A binder for this site on the BTB domain of Arabidopsis thaliana root phototropism protein 2 faces a mixed chemical problem. It must cover a patch of aliphatic and aromatic side chains while accommodating nearby lysines and polar groups, which are costly to bury without a partner.

Target sequence: TDVVVEVGEANFSLHKFMLVAKSNYIRKLIMESKDSDVTRINLSDIPGGPEIFEKAAKFCYGVNFEITV

Starting minibinder, 78 residues: SPPPSSEEEELIIALFILVILGGADDKDQAKEIIKAAKKLGFTKEDLAKLLDKAVDKYPALKKKYPEAVEKLKKIILE

The predicted pose of the binder on its target:
């Protein structure tokens, strides 16, 4: 992992490549980072908090919406 | 196909929020999300109602990002 996304008290250790492929917003935050090691991004203001972020991150990693009933 | 589940609605709401945080400037990302949702059985009218539901649940979306919410709604209804 090469990025840590902080959402309130939760920390998500993730991969920049997977996030930037699906989110220009996250790509901009990563590009604006000054970190020399692991990039750290704070999204504590995201509506819905870490639960919302986790769902969005799963989409970025290609978790399929399709749930067959 | 069966109607979308509440879990699918919550996922789409989360994706709408991510788009809104970016100002809804990336039409291609928004269209990708809309296309995936339509494959799950959502109509564009369903998605517009779901965006309204997201704003009702998370009022900060409209308070902090009113232009992005409107942009996303327009993209949904195209």

All structures and binding outcomes described here come from a prediction model, and none has been measured.

At the start, the binder's first helix lays L11, A14, L15, I17, L18 and L21 across the hydrophobic patch. Its second helix meets target K22, F59 and F65, while binder Y58 and L61 rest against the loop around target P47. Each trial is compared with the working design, the best variant up to that point. Residues belong to the binder unless marked as the target's.

## Trial 1: L18T and L21Q

The predicted effect of L18T with L21Q is strongly negative. In the first helix, L18 lies against target I26 and A56, and L21 against target Y25 and I46. With both made polar, the model cannot place the binder reliably, probably because threonine and glutamine cover this nonpolar surface poorly.

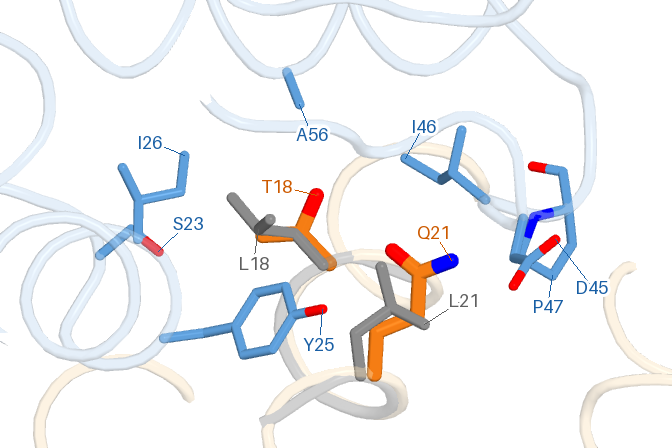
L18T and L21Q are laid onto the earlier pose, with old side chains gray, new ones orange, and target S23, Y25, I26, D45, I46, P47 and A56 blue. Only one of the repeated predictions is pictured each time, with dashes for its possible hydrogen bonds; some don't hold up in repeat predictions, and the text doesn't count them.

## Trial 2: A36E and K44S

A36E with K44S leaves predicted affinity about the same. Position 36, in the second helix, touches target F65 as either alanine or glutamate, and position 44, in the third, has no lasting target contact in either form. Neither mutation is kept.

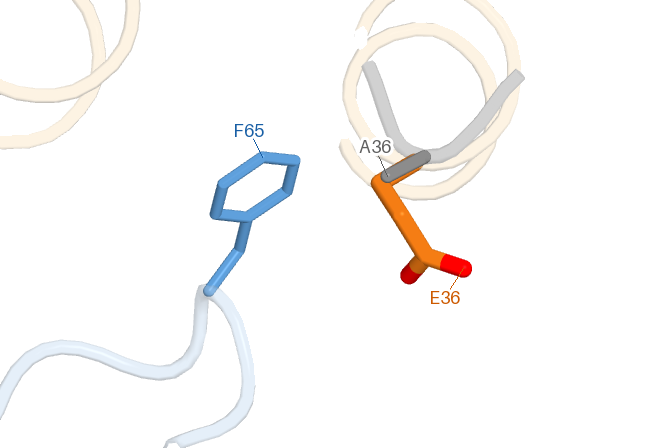
A36E is shown beside target F65.

## Trial 3: E8W and Q29W

Together, E8W and Q29W are expected to reduce affinity. E8 only grazes target F65 and I67, but Q29, in the second helix, leans on target K22 and hydrogen bonds to its backbone. The variant has no dependable pose. Losing that bond could be responsible, as could the bulk of either tryptophan.

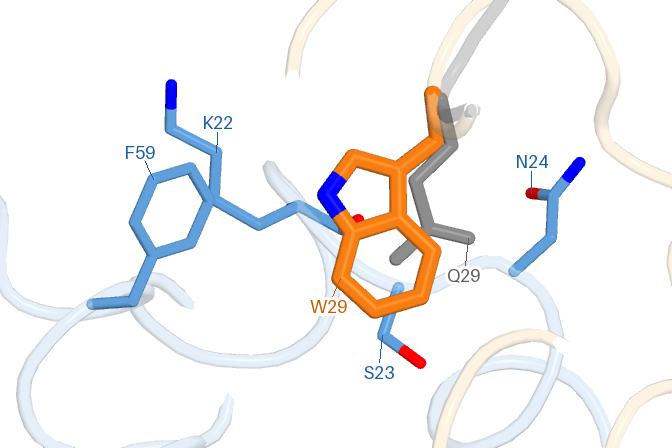
Q29W is shown with target K22, S23, N24 and F59.

## Trial 4: Q29E and A36E

Together, Q29E and A36E are expected to enhance affinity. The hydrogen bond from position 29 moves from the backbone of target K22 to that of target N24. Position 36 shifts from target F65 to F59, and A14 loses contact with target K55.

A carboxylate is a good acceptor for a backbone NH, which may explain the gain. The neutral result of trial 2 also points toward Q29E, though it is never tested alone. Both mutations enter the working design.

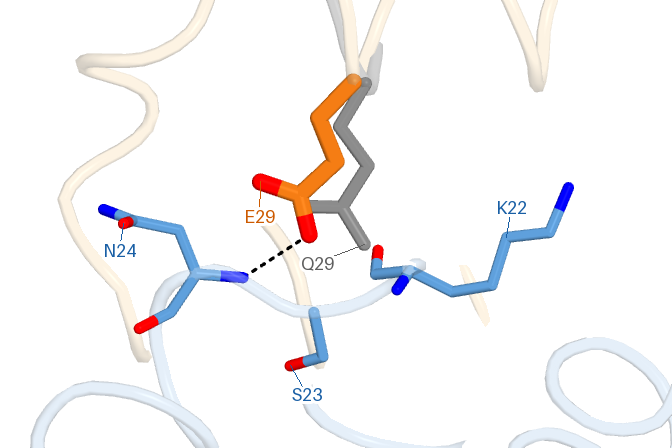
Q29E is shown with target K22, S23 and N24.

## Trial 5: E29S

With E29S, predicted affinity decreases. Serine loses the hydrogen bond to the backbone of target N24 and only brushes target K22 and N24, suggesting that it is too short for this position. D26 gains a hydrogen bond to target N24, apparently without making up the difference.

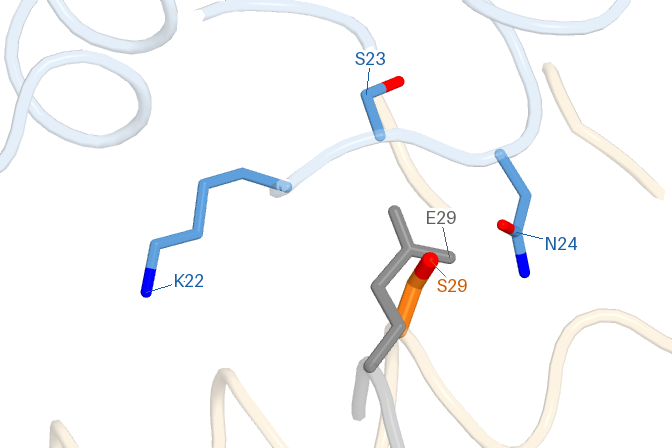
E29S is shown with target K22, S23 and N24.

## Trial 6: Y58F

Y58F is computed to be unfavorable. From its loop, Y58 covers target P47, G48 and I52, whereas phenylalanine keeps only the first two. A new hydrogen bond from the G22 backbone to target K28 does not rescue it. The rings differ only by a hydroxyl, which may help position the tyrosine or keep its edge hydrated.

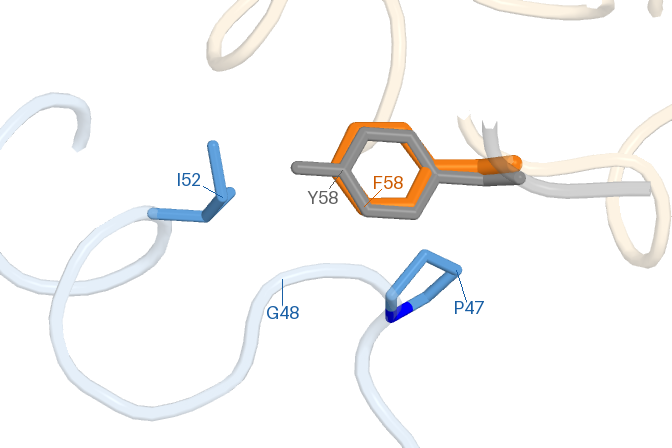
Y58F is shown against target P47, G48 and I52.

## Trial 7: I17M and Y58W

Combining I17M and Y58W makes the design far less likely to bind, by the model. M17 retains target P47 but loses target I52, and L11 comes away from target K55. Tryptophan reaches the same residues as tyrosine, so keeping the same neighbors is no guarantee of a good fit. Either new shape might disturb how the first helix sits.

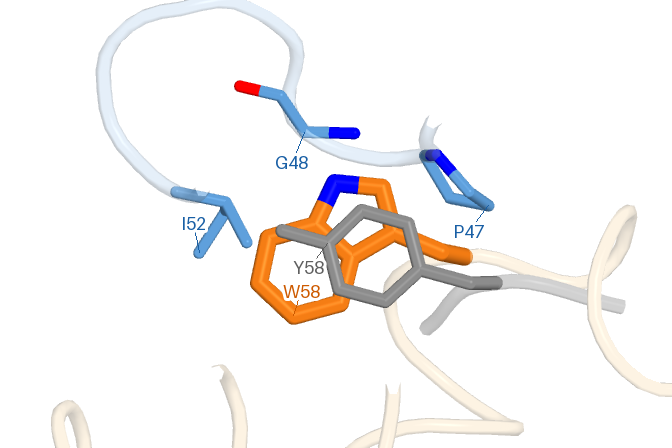
Y58W is shown against target P47, G48 and I52.

## Trial 8: E36I and Y58V

Predicted affinity decreases sharply with E36I and Y58V. Beforehand, E36 touches target F59 and Y58 spans target P47, G48 and I52; afterward, no reliable complex emerges. Valine is probably too small to replace the ring, although the β-branched isoleucine in the second helix may contribute.

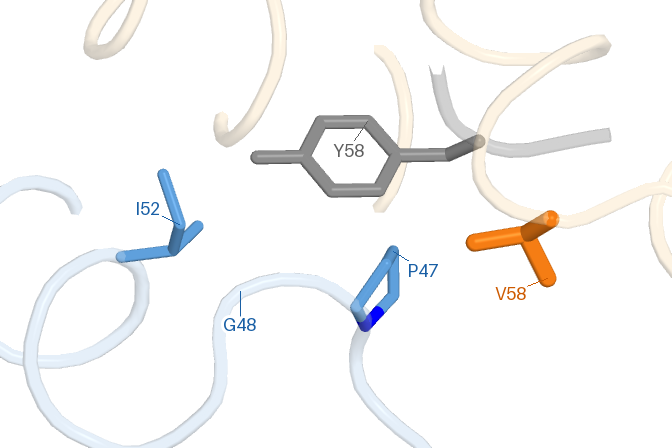
Y58V is shown with target P47, G48 and I52.

## Trial 9: L11M and Y58A

The pair L11M and Y58A is computed to be highly unfavorable. L11 had rested against target K55, but the variant's placement is too uncertain to assign contacts. Methionine is a fairly conservative substitute, while alanine removes the whole ring from target P47, making Y58A the likelier cause.

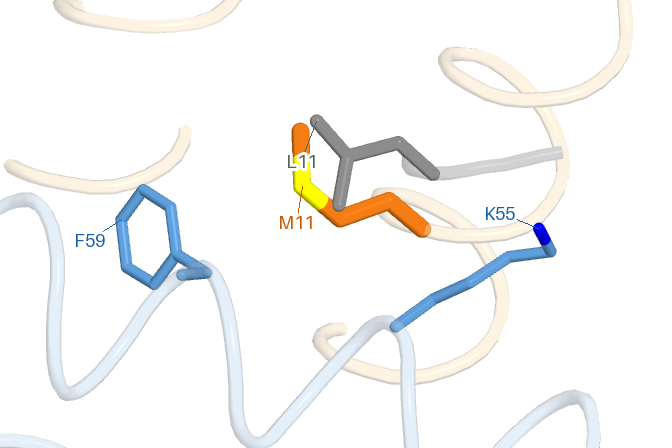
L11M is shown with target K55 and F59.

## Trial 10: Y58L

On its own, Y58L has a strongly negative predicted effect. The model no longer settles on a bound arrangement, so hydrophobicity at this position seems insufficient. A flat aromatic face can stack on proline and lie close to glycine, and branched leucine probably cannot fit target P47 and G48 that way.

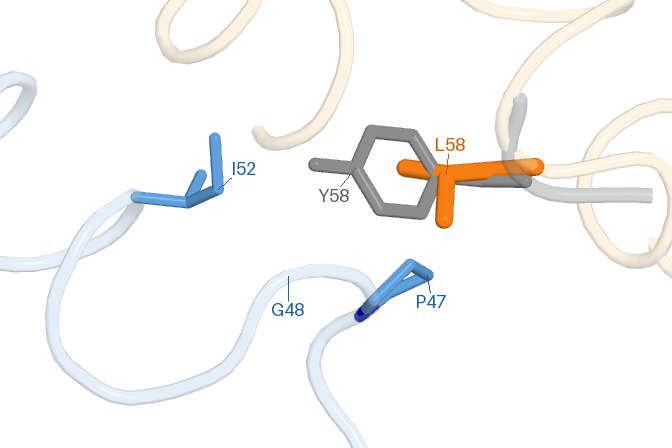
Y58L is shown with target P47, G48 and I52.

## Trial 11: E10R and L21I

E10R with L21I is expected to reduce affinity greatly. Position 10 still lies against target K55, but now brings a positive charge to that lysine. I21 keeps target Y25 and I46 while losing target P47, which leucine reaches in the working design. Repulsion and poorer packing are both plausible, and this trial cannot separate them.

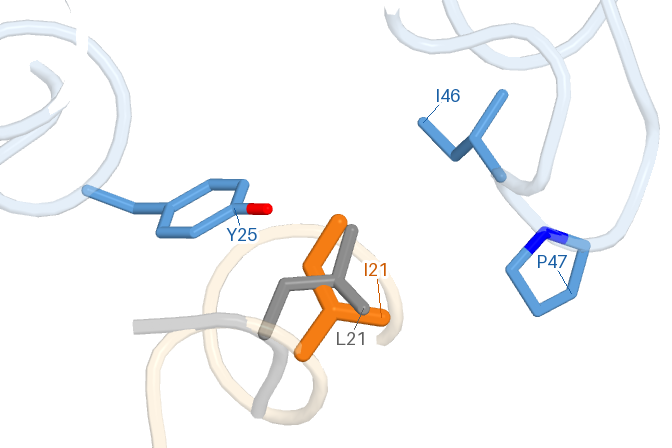
L21I is shown with target Y25, I46 and P47.

## Trial 12: L11G and L18P

By the model, the variant carrying L11G and L18P is less likely to bind. Glycine gives up L11's contact with target K55, and position 18 trades target S23 and I26 for target A56. Target K55 also loses E10 and gains A14 as a neighbor. Both mutations shed nonpolar surface and can weaken a helix, either of which could account for the decline.

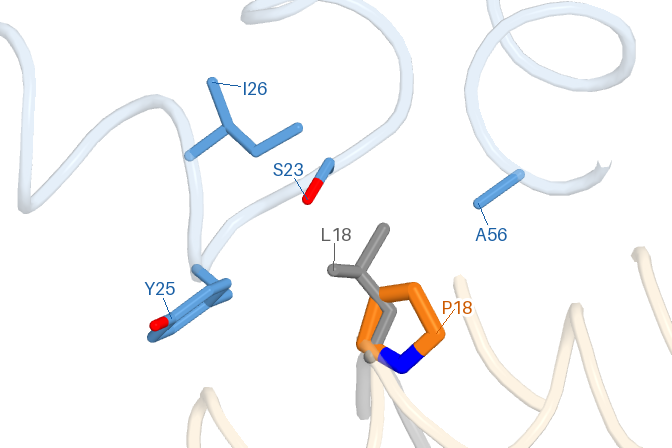
L18P is shown with target S23, Y25, I26 and A56.

## Trial 13: D25N and Y58F

For D25N with Y58F, the predicted effect is negative. Neutralizing D25, in the loop after the first helix, removes its salt bridge to target K28. Elsewhere, E10 approaches the like-charged target E51, and D26 gains a hydrogen bond to target N24. F58 keeps target P47, G48 and I52 this time, so the contact lost in trial 6 is not a consistent feature of phenylalanine.

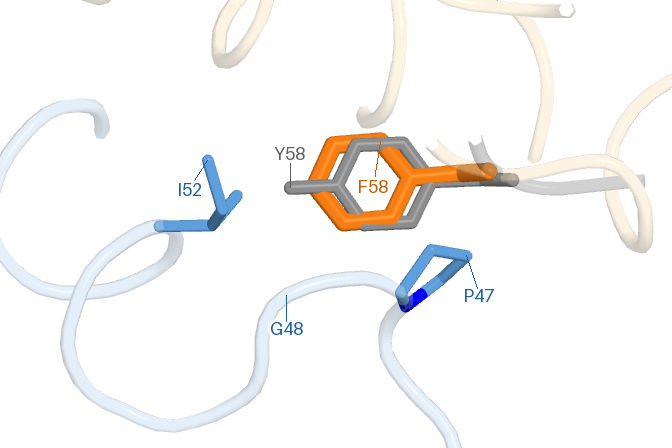
Y58F is shown beside target P47, G48 and I52.

## Trial 14: G22W

G22W is computed to be very unfavorable. At the end of the first helix, G22 makes only glancing contact with target N24, Y25 and K28, and tryptophan leaves the binder without a trustworthy pose. There may be no room for the ring, or the helix may need glycine's backbone freedom to turn into the loop.

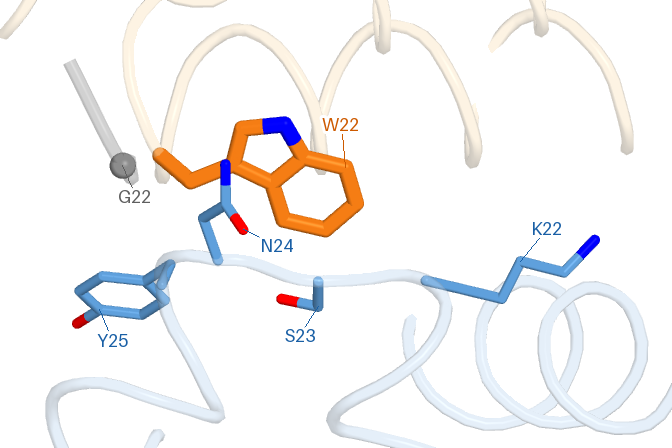
G22W is shown with target K22, S23, N24 and Y25.

## Trial 15: E10K and A14Q

With E10K and A14Q, predicted affinity decreases steeply. E10 had touched target K55 and A14 target I52, but the variant cannot be placed with confidence. Lysine may repel target K55, as proposed for arginine in trial 11, and glutamine may crowd a polar amide into a tight nonpolar space.

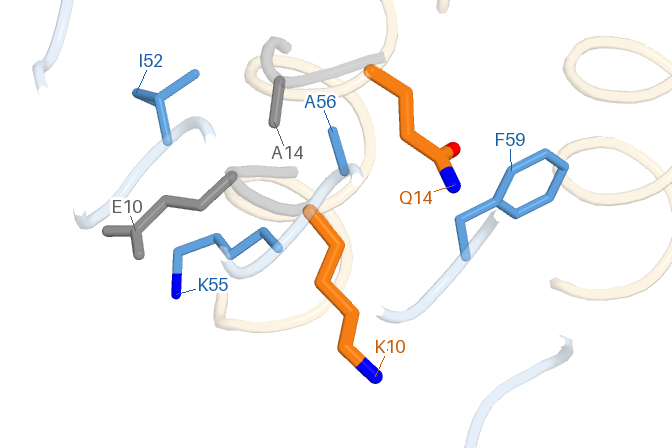
A14Q and E10K are laid onto the earlier pose, with target I52, K55, A56 and F59.

## Trial 16: I17V and L21M

With I17V and L21M, predicted affinity increases. V17 keeps target P47 and I52 and adds target I46, while M21 preserves the contacts with target Y25, I46 and P47. Nearby, A14 regains target K55 and L18 reaches target Y25. A smaller side chain one turn from a more flexible one may let the helix settle better, though neither can be credited alone. Both mutations are carried forward.

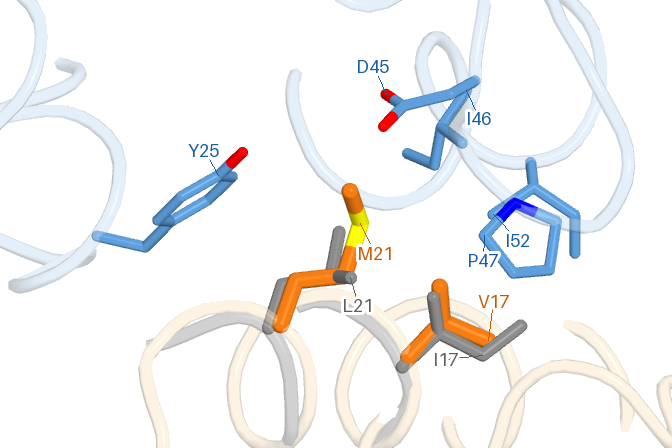
L21M and I17V are shown with target Y25, D45, I46, P47 and I52.

## Trial 17: A14I and V69I

A14I with V69I makes binding much less likely, by the model. A14 sits against target I52 and K55, whereas the binder's V69, in the fifth helix, has no persistent target contact. The variant yields no convincing complex. As in trial 15, crowding at position 14 is a reasonable suspect, although V69I could affect the binder's own fold.

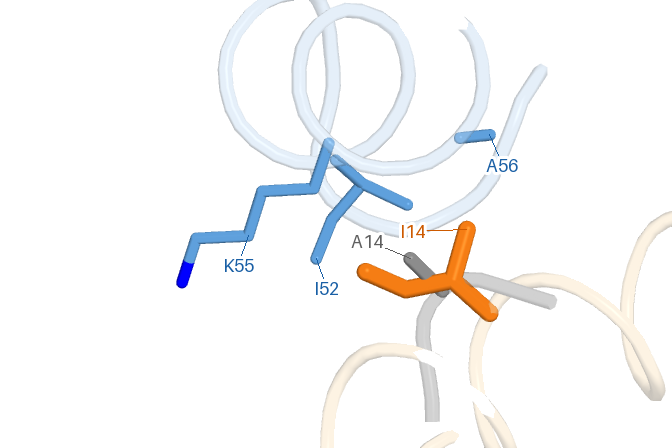
A14I is shown with target I52, K55 and A56.

## Trial 18: Y58A and L61I

The predicted effect of Y58A with L61I is large and negative. Y58 and L61, the latter in the fourth helix, both lean on target P47, and replacing them leaves the pose unresolved. This matches every other removal of the aromatic ring at position 58, so it says little about L61I itself.

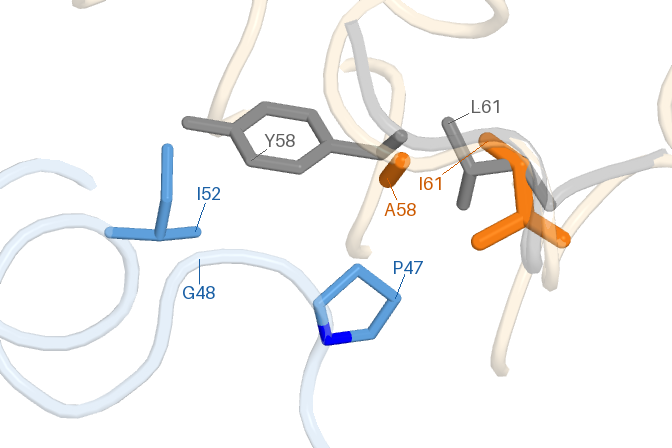
Y58A and L61I are laid onto the earlier pose, with target P47, G48 and I52.

## Trial 19: L15P

The predicted effect of L15P is positive. Leucine touches target A56 and F59, while proline touches target F59 and F65. Both A14 and L18 now reach target A56, and D26 hydrogen bonds to target N24. In exchange, L18 loses target Y25 and D25 loses its salt bridge to target K28.

Proline usually strains a helix because it lacks a backbone NH. Here its compact ring, or a slight bend, may let its neighbors approach the target more closely. The mutation joins the working design.

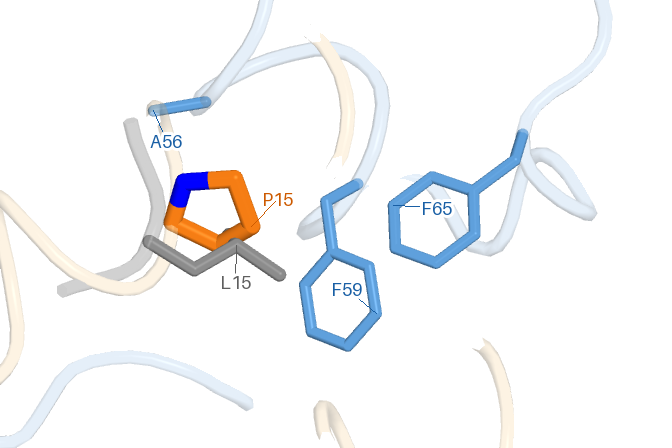
L15P is shown with target A56, F59 and F65.

## What this target wants from a binder

Best design overall: SPPPSSEEEELIIAPFVLVIMGGADDKDEAKEIIKEAKKLGFTKEDLAKLLDKAVDKYPALKKKYPEAVEKLKKIILE

This design carries L15P, I17V, L21M, Q29E and A36E. By the model, it is far more likely to bind than the starting design, and its interface is predicted with confidence.

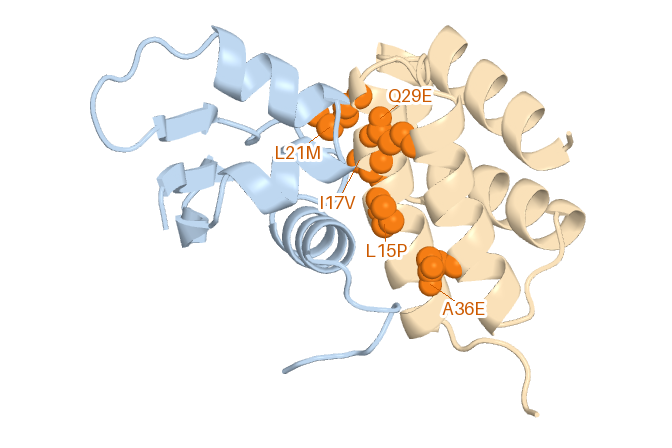
The whole final complex is shown with the target pale blue, the binder pale orange, and side chains that differ from the start as orange spheres.

The predictions favor a compact nonpolar face on the first helix: alanine at 14 against target I52 and A56, proline at 15 against target F59 and F65, and leucine at 18 against target I26. Valine at 17 and methionine at 21 are favored as a pair over target I46 and P47. At position 58, tyrosine outranks every replacement tried, covering target P47, G48 and I52 with L61 alongside.

Around this core, the predictions favor acidic side chains. In the final model, E10 and E32 form salt bridges with target K55 and K22, respectively, and D26 hydrogen bonds to target N24. E29 rests on target K22 and S23, without its earlier hydrogen bond, and E36 lies against target F59 and F65.

The clearest things to avoid, each predicted from a single mutation, are phenylalanine or leucine at 58, tryptophan at 22 and serine at 29. With less certainty, because the evidence comes from paired mutations, the predictions also disfavor positive charge at 10, larger side chains at 14, and polar ones at 18 and 21.